# Changing a nanobody against a glutaredoxin family protein

The target, a glutaredoxin family protein from a Spirochaetaceae bacterium: MPHQPESQDSLRYTDVNGSNNSNNVTVFALQRCGPCRDAKAFLDAHDVAYRYITVDWQLPDTRHAIKQRLEQAHGTRPIYPAIEVNGTLHFGFDAEQWTRLLDLGNGP

The starting nanobody (VHH): QVQLQESGGGLVQAGGSLRLSCVASGRTSSNNPMVWFRQAPGKERKFVAAIREKKEYYAESVKGRFTISRDNAKNTVHLQMNSLKPEDTAVYYCHSVDRRLKRQYWGKGTQVTVSS

Predicted structure:
């Protein structure tokens, strides 16, 4: 388990390497979330580099801060997973949308 | 350009098995994944399984029941579907992305119907 510095760096996360690394990608997920695991499998299949954050594994202050940020961006209770691509949040796993967001290919 | 054609769909009883195939024609890259999606009536397309090189990826709802494989000599990807459930009823689509051209390709789909 990686050591986290004190207050400002208490975030728990996994960094996943991949050749598709031109975007700054973070995924916010829950521990018990089928769509979150489906999204992770999709990203891994496309060799995307990303940070994966399981929100309910965070310490209470960090978990609360993340939930507040996601709620403010969504305008209501967040839908998981959420993906942040170059600073912009999108909610819910939609493979066609994520293909476009990550420059994997233009849709029909 | 790439064209994808699915086959192997049909009607099967719950608990049964089907084997889907996706044949790719045209220029393809071995680094691009081949992906199966499915779409039930009135719903969005959902990720099912993918293969990239030798790595296999599965949606949670199909792990342990479905197996994806690739025959590079025939440019064909297979989806072996065992222990089928009515919830697996959908049109199954094959999908690929050409990252160099930034294009995605979809097959026309093959219907799978699982009766209870």
């Amino acid at each position: 388990m990686p050591h986290q510095p004190e207050s400002q760096d208490s975030l728990r996360y996994t960094d996943v390497n991949g050749s598709n690394n031109s975007n700054n990608v973070t995924v916010f997920a829950l521990q018990r979330c089928g769509p979150c695991r489906d999204a992770k499998a999709f990203l891994d299949a496309h060799d995307v580099a990303y940070r994966y954050i399981t929100v309910d594994w965070q310490l209470p202050d960090t978990r609360h801060a993340i939930k507040q940020r996601l709620e403010q961006a969504h305008g209501t209770r967040p839908i998981y997973p959420a993906i942040e691509v170059n600073g912009t949040l999108h909610f819910g796993f939609d493979a066609e949308q994520w293909t476009r967001l990550l420059d994997l290919g233009n849709g029909p | 350009q790439v064209q994808l054609q699915e086959s192997g769909g049909g009607l099967v009883q719950a608990g049964g098995s089907l084997r889907l195939s996706c044949v790719a024609s045209g220029r393809t890259s071995s680094n691009n994944p081949m992906v199966w999606f499915r779409q039930a009536p009135g719903k969005e397309r959902k990720f099912v399984a993918a293969i990239r090189e030798k790595k296999e990826y599965y949606a949670e709802s199909v792990k342990g029941r479905f197996t994806i494989s690739r025959d590079n000599a025939k440019n064909t990807v297979h989806l072996q579907m065992n222990s089928l459930k009515p919830e697996d009823t959908a049109v199954y689509y094959c999908h690929s992305v050409d990252r160099r051209l930034k294009r995605q390709y979809w097959g026309k789909g093959t219907q799978v119907t699982v009766s209870s």

The site spans target helices around Arg37–His46 and Ala95–Arg100, neighbouring loops, and the tail from Asp103 onward. Numbering is sequential along each chain, not by an antibody scheme. All structures and effects on binding here come from computation rather than experiment.

## Design 1: Y57M

Binder Tyr57, in CDR2, rests against target Ala41, Asp44 and Ala45 and hydrogen-bonds to the Asp44 backbone. Can methionine replace it?

Prediction: Computed binding goes down. Methionine reaches the same residues without the hydrogen bond, and its flexible chain probably covers the helix less well than a ring.

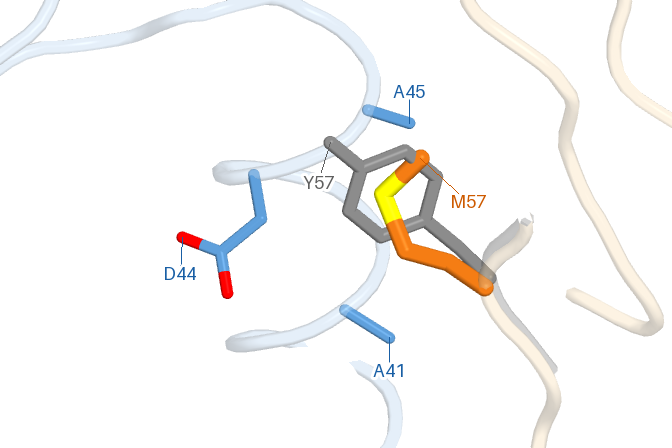
Y57M beside target Ala41, Asp44 and Ala45, with the old side chain gray, the new orange and the target blue. Throughout, dashed lines are the polar contacts of just the one model drawn; some don't hold up in repeat predictions, and the text doesn't count them.

## Design 2: Y57K

What if lysine takes Tyr57's place beside the target's acidic Asp44?

Prediction: The modelled interface deteriorates sharply. Lysine only grazes target Ala41 and Asp44, and binder Arg52 loses its hydrogen bond to Asp44. Opposite charge seems a poor substitute for packing.

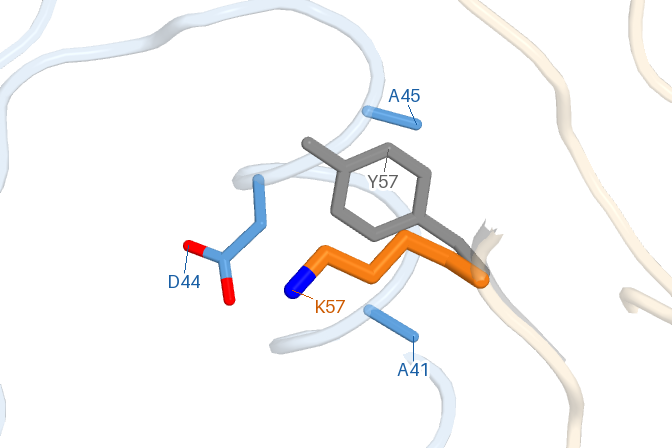
Y57K beside target Ala41, Asp44 and Ala45.

## Design 3: R52A

Binder Arg52, in CDR2, hydrogen-bonds to the backbone of target Asp44 and Ala45 and forms a salt bridge with Asp47. How does alanine fare?

Prediction: Computed binding falls steeply. Alanine merely brushes target Ala45, the binder shifts, and its Phe47 leaves target Phe42 and Phe93. Arginine appears to anchor the original pose.

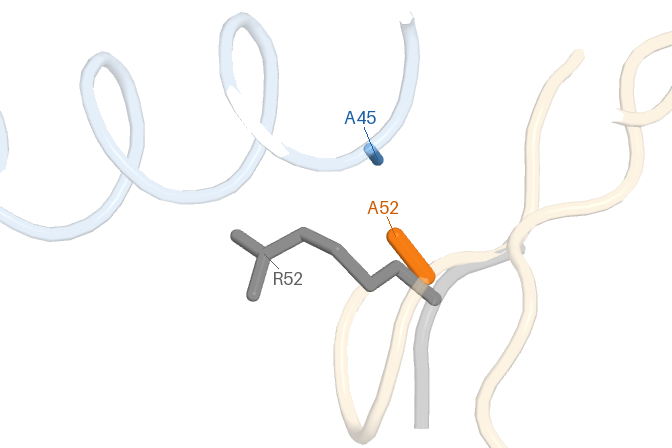
R52A near target Ala45, with the old binder laid onto the new pose.

## Design 4: R52D

What follows when aspartate reverses the charge of Arg52, the partner of target Asp47?

Prediction: The change is predicted to destabilize the complex greatly. No reliable pose emerges, plausibly because aspartate repels target Asp44 and Asp47.

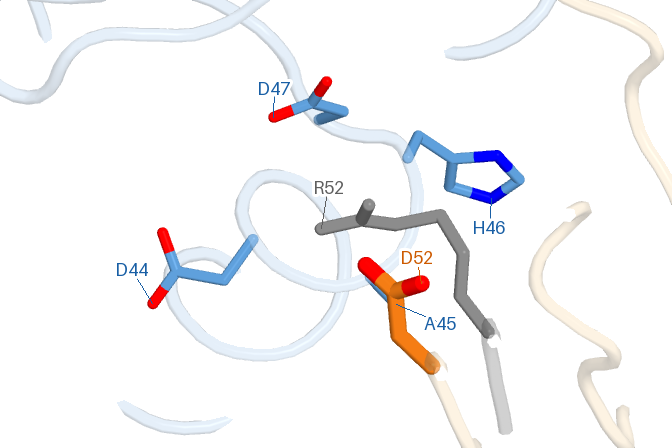
R52D with target Asp44, Ala45, His46 and Asp47.

## Design 5: P33N

Binder Pro33, in CDR1, nestles against target Ala45 and His46. Does polar asparagine suit this spot?

Prediction: Computed binding drops a long way. Asparagine hydrogen-bonds to His46, which apparently cannot repay the loss of proline's packing and rigidity.

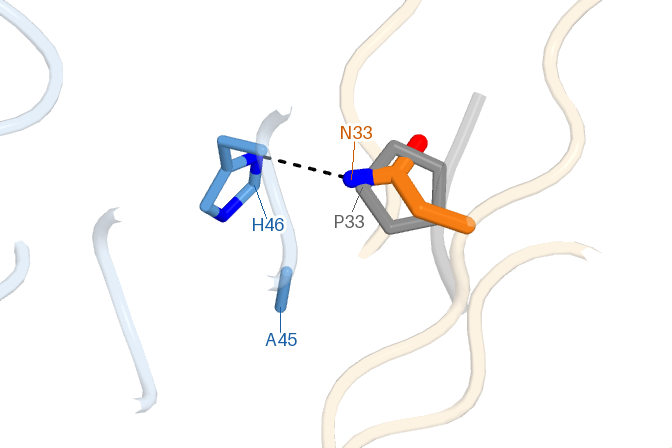
P33N beside target Ala45 and His46.

## Design 6: P33M

Can nonpolar methionine take over Pro33's contact with target Ala45 and His46?

Prediction: The modelled interface deteriorates severely, and the binder cannot be placed with confidence. Proline's compact shape may matter more than hydrophobicity alone.

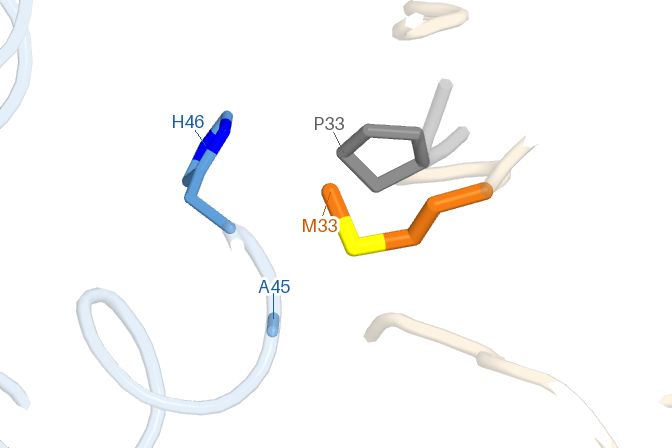
P33M with target Ala45 and His46.

## Design 7: R52K

Lysine keeps Arg52's positive charge next to target Asp47. Are the two interchangeable?

Prediction: Computed binding is far lower. Lysine touches target Ala45 and Asp47 but makes neither the salt bridge nor the backbone hydrogen bonds. That network probably needs arginine's branched guanidinium group.

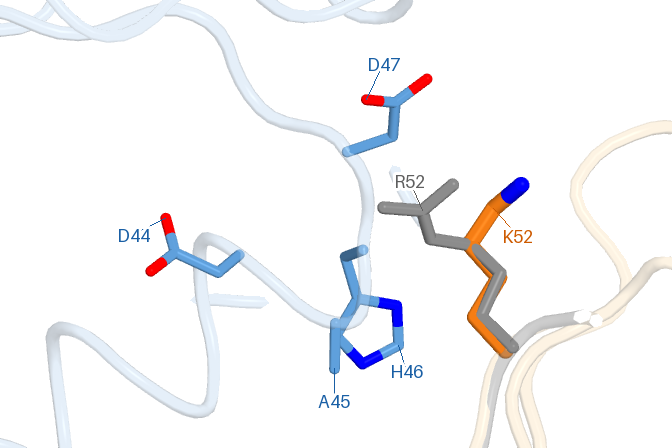
R52K beside target Asp44, Ala45, His46 and Asp47.

## Design 8: Y58R

Binder Tyr58, in CDR2, only skims target Ala41. What does arginine do here?

Prediction: Computed binding stays about level. Arginine is equally peripheral, which may explain the tolerance, although binder Tyr57 loses its hydrogen bond. The change is not kept.

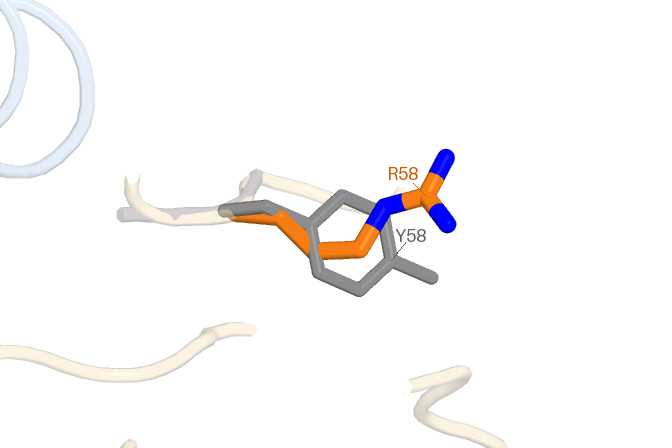
Y58R, with no target residue close enough to draw.

## Design 9: R52Q

Can neutral glutamine supply Arg52's hydrogen bonds to target Asp44 and Ala45?

Prediction: A large destabilization is predicted, with no dependable pose. Glutamine likely lacks the reach and charge to hold the original arrangement.

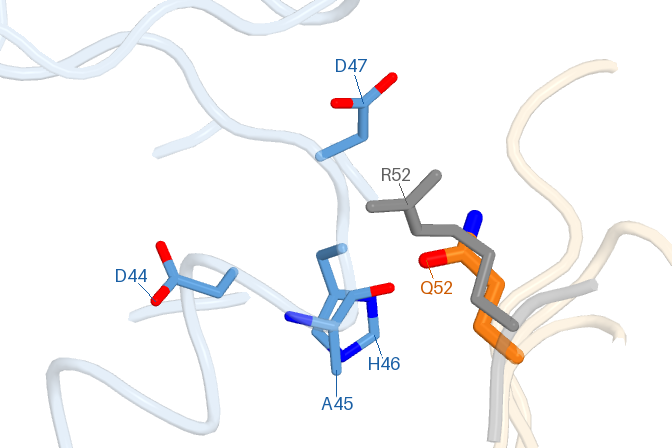
R52Q with target Asp44, Ala45, His46 and Asp47.

## Design 10: R52F

What if a phenyl ring replaces Arg52 and its polar links to target Asp44, Ala45 and Asp47?

Prediction: Computed binding is about the same. The binder adopts a different pose, where the ring's packing against target Ala41, Phe42 and Ala45 may compensate. The starting sequence remains the best design so far.

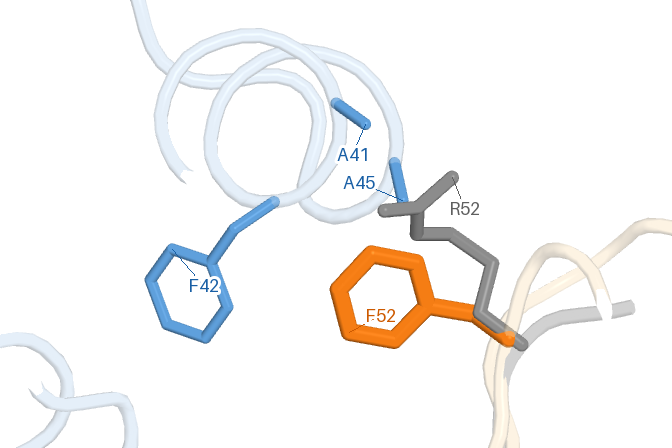
R52F beside target Ala41, Phe42 and Ala45, with the old binder laid onto the new pose.

## Design 11: E53G

Binder Glu53, in CDR2, makes no lasting contact with the target. Does a change to glycine matter?

Prediction: Computed binding goes up, and E53G is carried forward. Glycine has no steady partner either, so contacts do not explain the gain. Removing negative charge near an acidic patch might help.

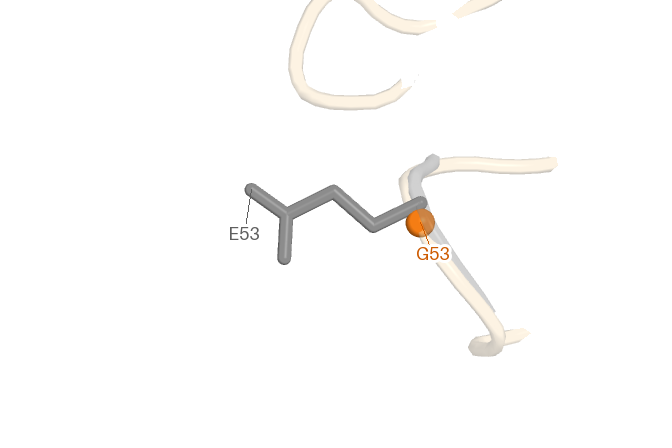
E53G, with no target residue close enough to draw.

## Design 12: K102R

Binder Lys102, in CDR3, pairs backbone to backbone with target Asn106. How does arginine compare?

Prediction: The modelled interface holds steady, and lysine stays. Arginine retains the pairing and adds a hydrogen bond with Asn106 and a salt bridge to target Asp103, without evident benefit.

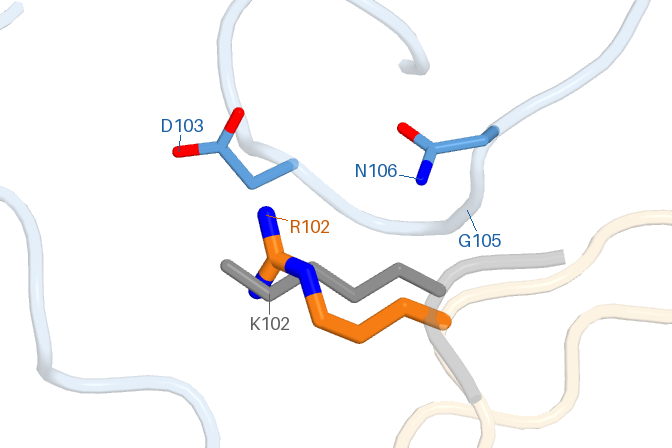
K102R beside target Asp103, Gly105 and Asn106.

## Design 13: R99F

Binder Arg99, in CDR3, hydrogen-bonds to target Ser19 and leans on Asn20. What happens with phenylalanine?

Prediction: The change is predicted to stabilize the complex and joins E53G in the best design so far. The ring settles against target His46 and Leu104, probably burying nonpolar surface, while several framework contacts rearrange.

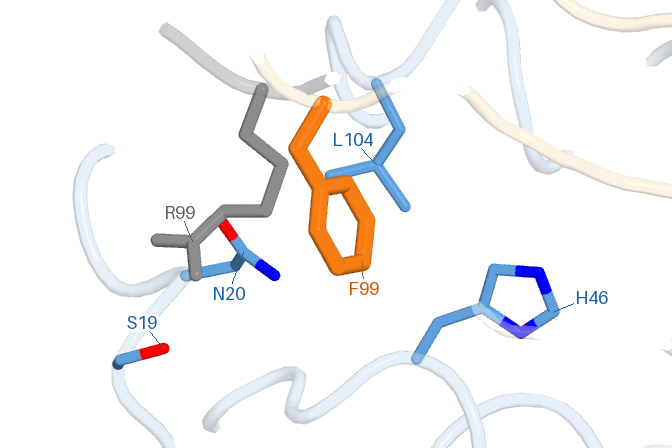
R99F among target Ser19, Asn20, His46 and Leu104.

## Design 14: R103I

Binder Arg103, in CDR3, lightly touches target Leu104, Gly105, Asn106 and Pro108. How does isoleucine fare?

Prediction: The modelled interface deteriorates. Isoleucine also just skims the tail, and contacts elsewhere are both gained and lost, leaving the cause unclear.

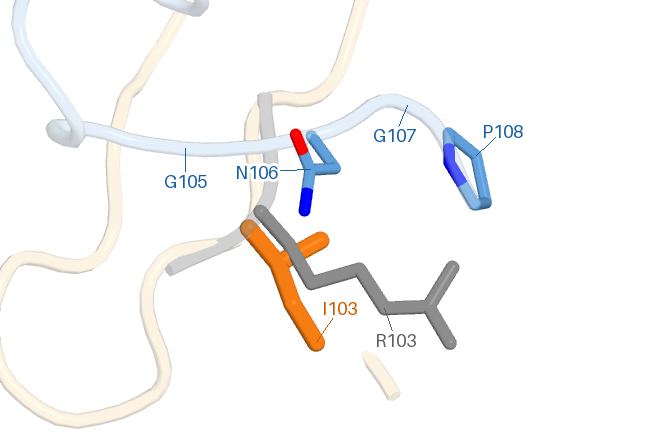
R103I near target Gly105, Asn106, Gly107 and Pro108.

## Design 15: Y57F

Binder Tyr57 now lies on target Asp44 and Ala45, still bonded to the Asp44 backbone. What does removing its hydroxyl do?

Prediction: Computed binding hardly moves, and tyrosine stays. Phenylalanine preserves the packing, suggesting that the ring matters more than the hydrogen bond.

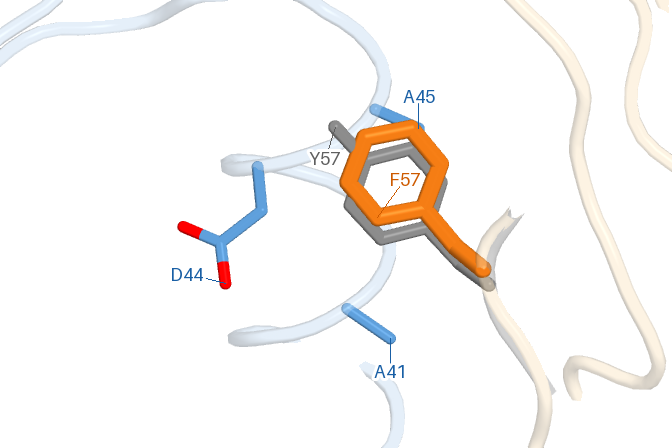
Y57F beside target Ala41, Asp44 and Ala45.

## Design 16: R52M, K102L and R103E

Binder Arg52 pairs with target Asp47, Lys102 now pairs with target Asp103, and Arg103 skims the tail. What if they become methionine, leucine and glutamate?

Prediction: Computed binding plunges, and no trustworthy pose is found. Losing positive charge against acidic partners is a plausible cause, but the changes cannot be separated.

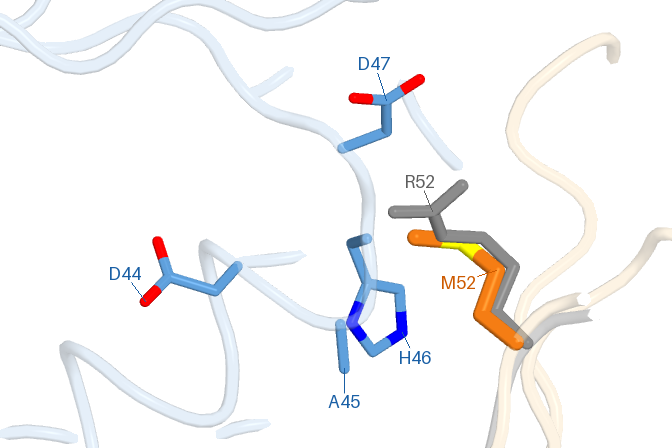
R52M with target Asp44, Ala45, His46 and Asp47, the variant laid onto the earlier design's pose.

## Design 17: Y57F, V97I and Q104E

Binder Tyr57 covers target Asp44 and Ala45. In CDR3, Val97 touches target His46 and Leu104, while Gln104 meets target Thr99 and hydrogen-bonds to the Glu96, Gly105 and Asn106 backbones. How do phenylalanine, isoleucine and glutamate fare together?

Prediction: The modelled interface improves, and all three are kept. Phe57 retains the packing and Ile97 contacts target Leu104. Glu104 forms a salt bridge with target Arg100 and bonds to the Gly107 backbone, while binder Arg45 pairs with target Glu96. These charge pairs may help, though no single change can be credited.

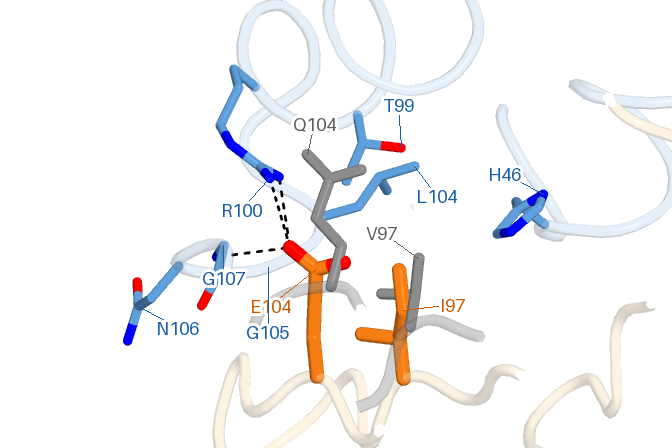
Q104E and V97I among target His46, Thr99, Arg100 and Leu104 through Gly107.

## Design 18: R52Y, F57L and E104Q

Binder Arg52 and Glu104 pair with target Asp47 and Arg100, and Phe57 covers target Asp44 and Ala45. What about tyrosine at 52, leucine at 57 and glutamine at 104?

Prediction: The complex is predicted to be far less stable, with no convincing pose. Removing two salt bridges and the ring at 57 could each contribute.

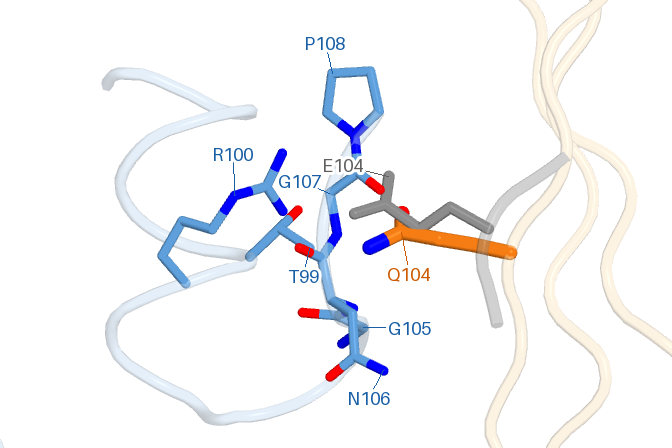
E104Q with target Thr99, Arg100 and Gly105 through Pro108, the variant laid onto the earlier design's pose.

## Design 19: T28I, F57Y and R100S

Binder Thr28 (CDR1) and Arg100 (CDR3) lack steady partners, while Phe57 rests on target Asp44 and Ala45. What comes of isoleucine at 28, tyrosine at 57 and serine at 100?

Prediction: Computed binding is essentially unchanged, and none is kept. Tyr57 adds contact with target Ala41, while Ile28 and Ser100 remain unengaged. Either ring seems acceptable at 57.

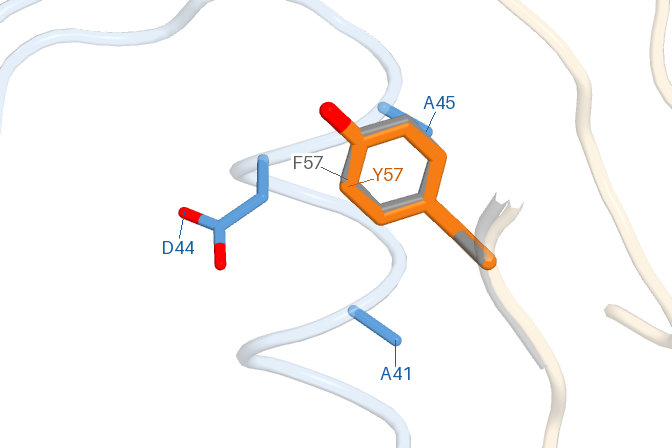
F57Y beside target Ala41, Asp44 and Ala45.

## E53G, Y57F, V97I, R99F and Q104E together

Design 17 is the best overall, with a confidently modelled interface and computed binding far above the start.

Its sequence: QVQLQESGGGLVQAGGSLRLSCVASGRTSSNNPMVWFRQAPGKERKFVAAIRGKKEFYAESVKGRFTISRDNAKNTVHLQMNSLKPEDTAVYYCHSIDFRLKREYWGKGTQVTVSS

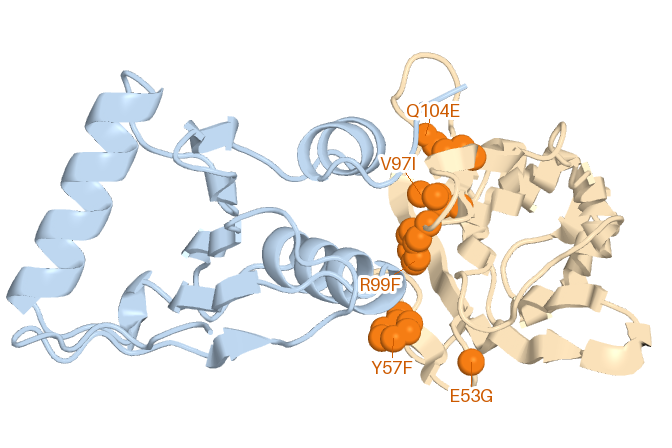
The final complex, target pale blue and binder pale orange, with side chains that differ from the start as orange spheres.

## What this target wants

Against target Asp44–Asp47, the predictions favor compact Pro33, an aromatic ring at 57, and Arg52 to hold both backbone and carboxylate. Of the replacements tried at 52, only phenylalanine keeps pace, and in a different pose.

In CDR3, they favor Phe99 against target His46 and Leu104, lysine or arginine at 102 along the tail, and, as part of a combination, nonpolar Ile97 with acidic Glu104 facing target Arg100. In CDR2, glycine is preferred to glutamate at 53. Framework Phe37, Arg45, Phe47 and Glu60 add packing and salt bridges but are never varied.

The predictions argue against asparagine or methionine at 33, methionine or lysine at 57, isoleucine at 103, and treating lysine as equivalent to arginine at 52.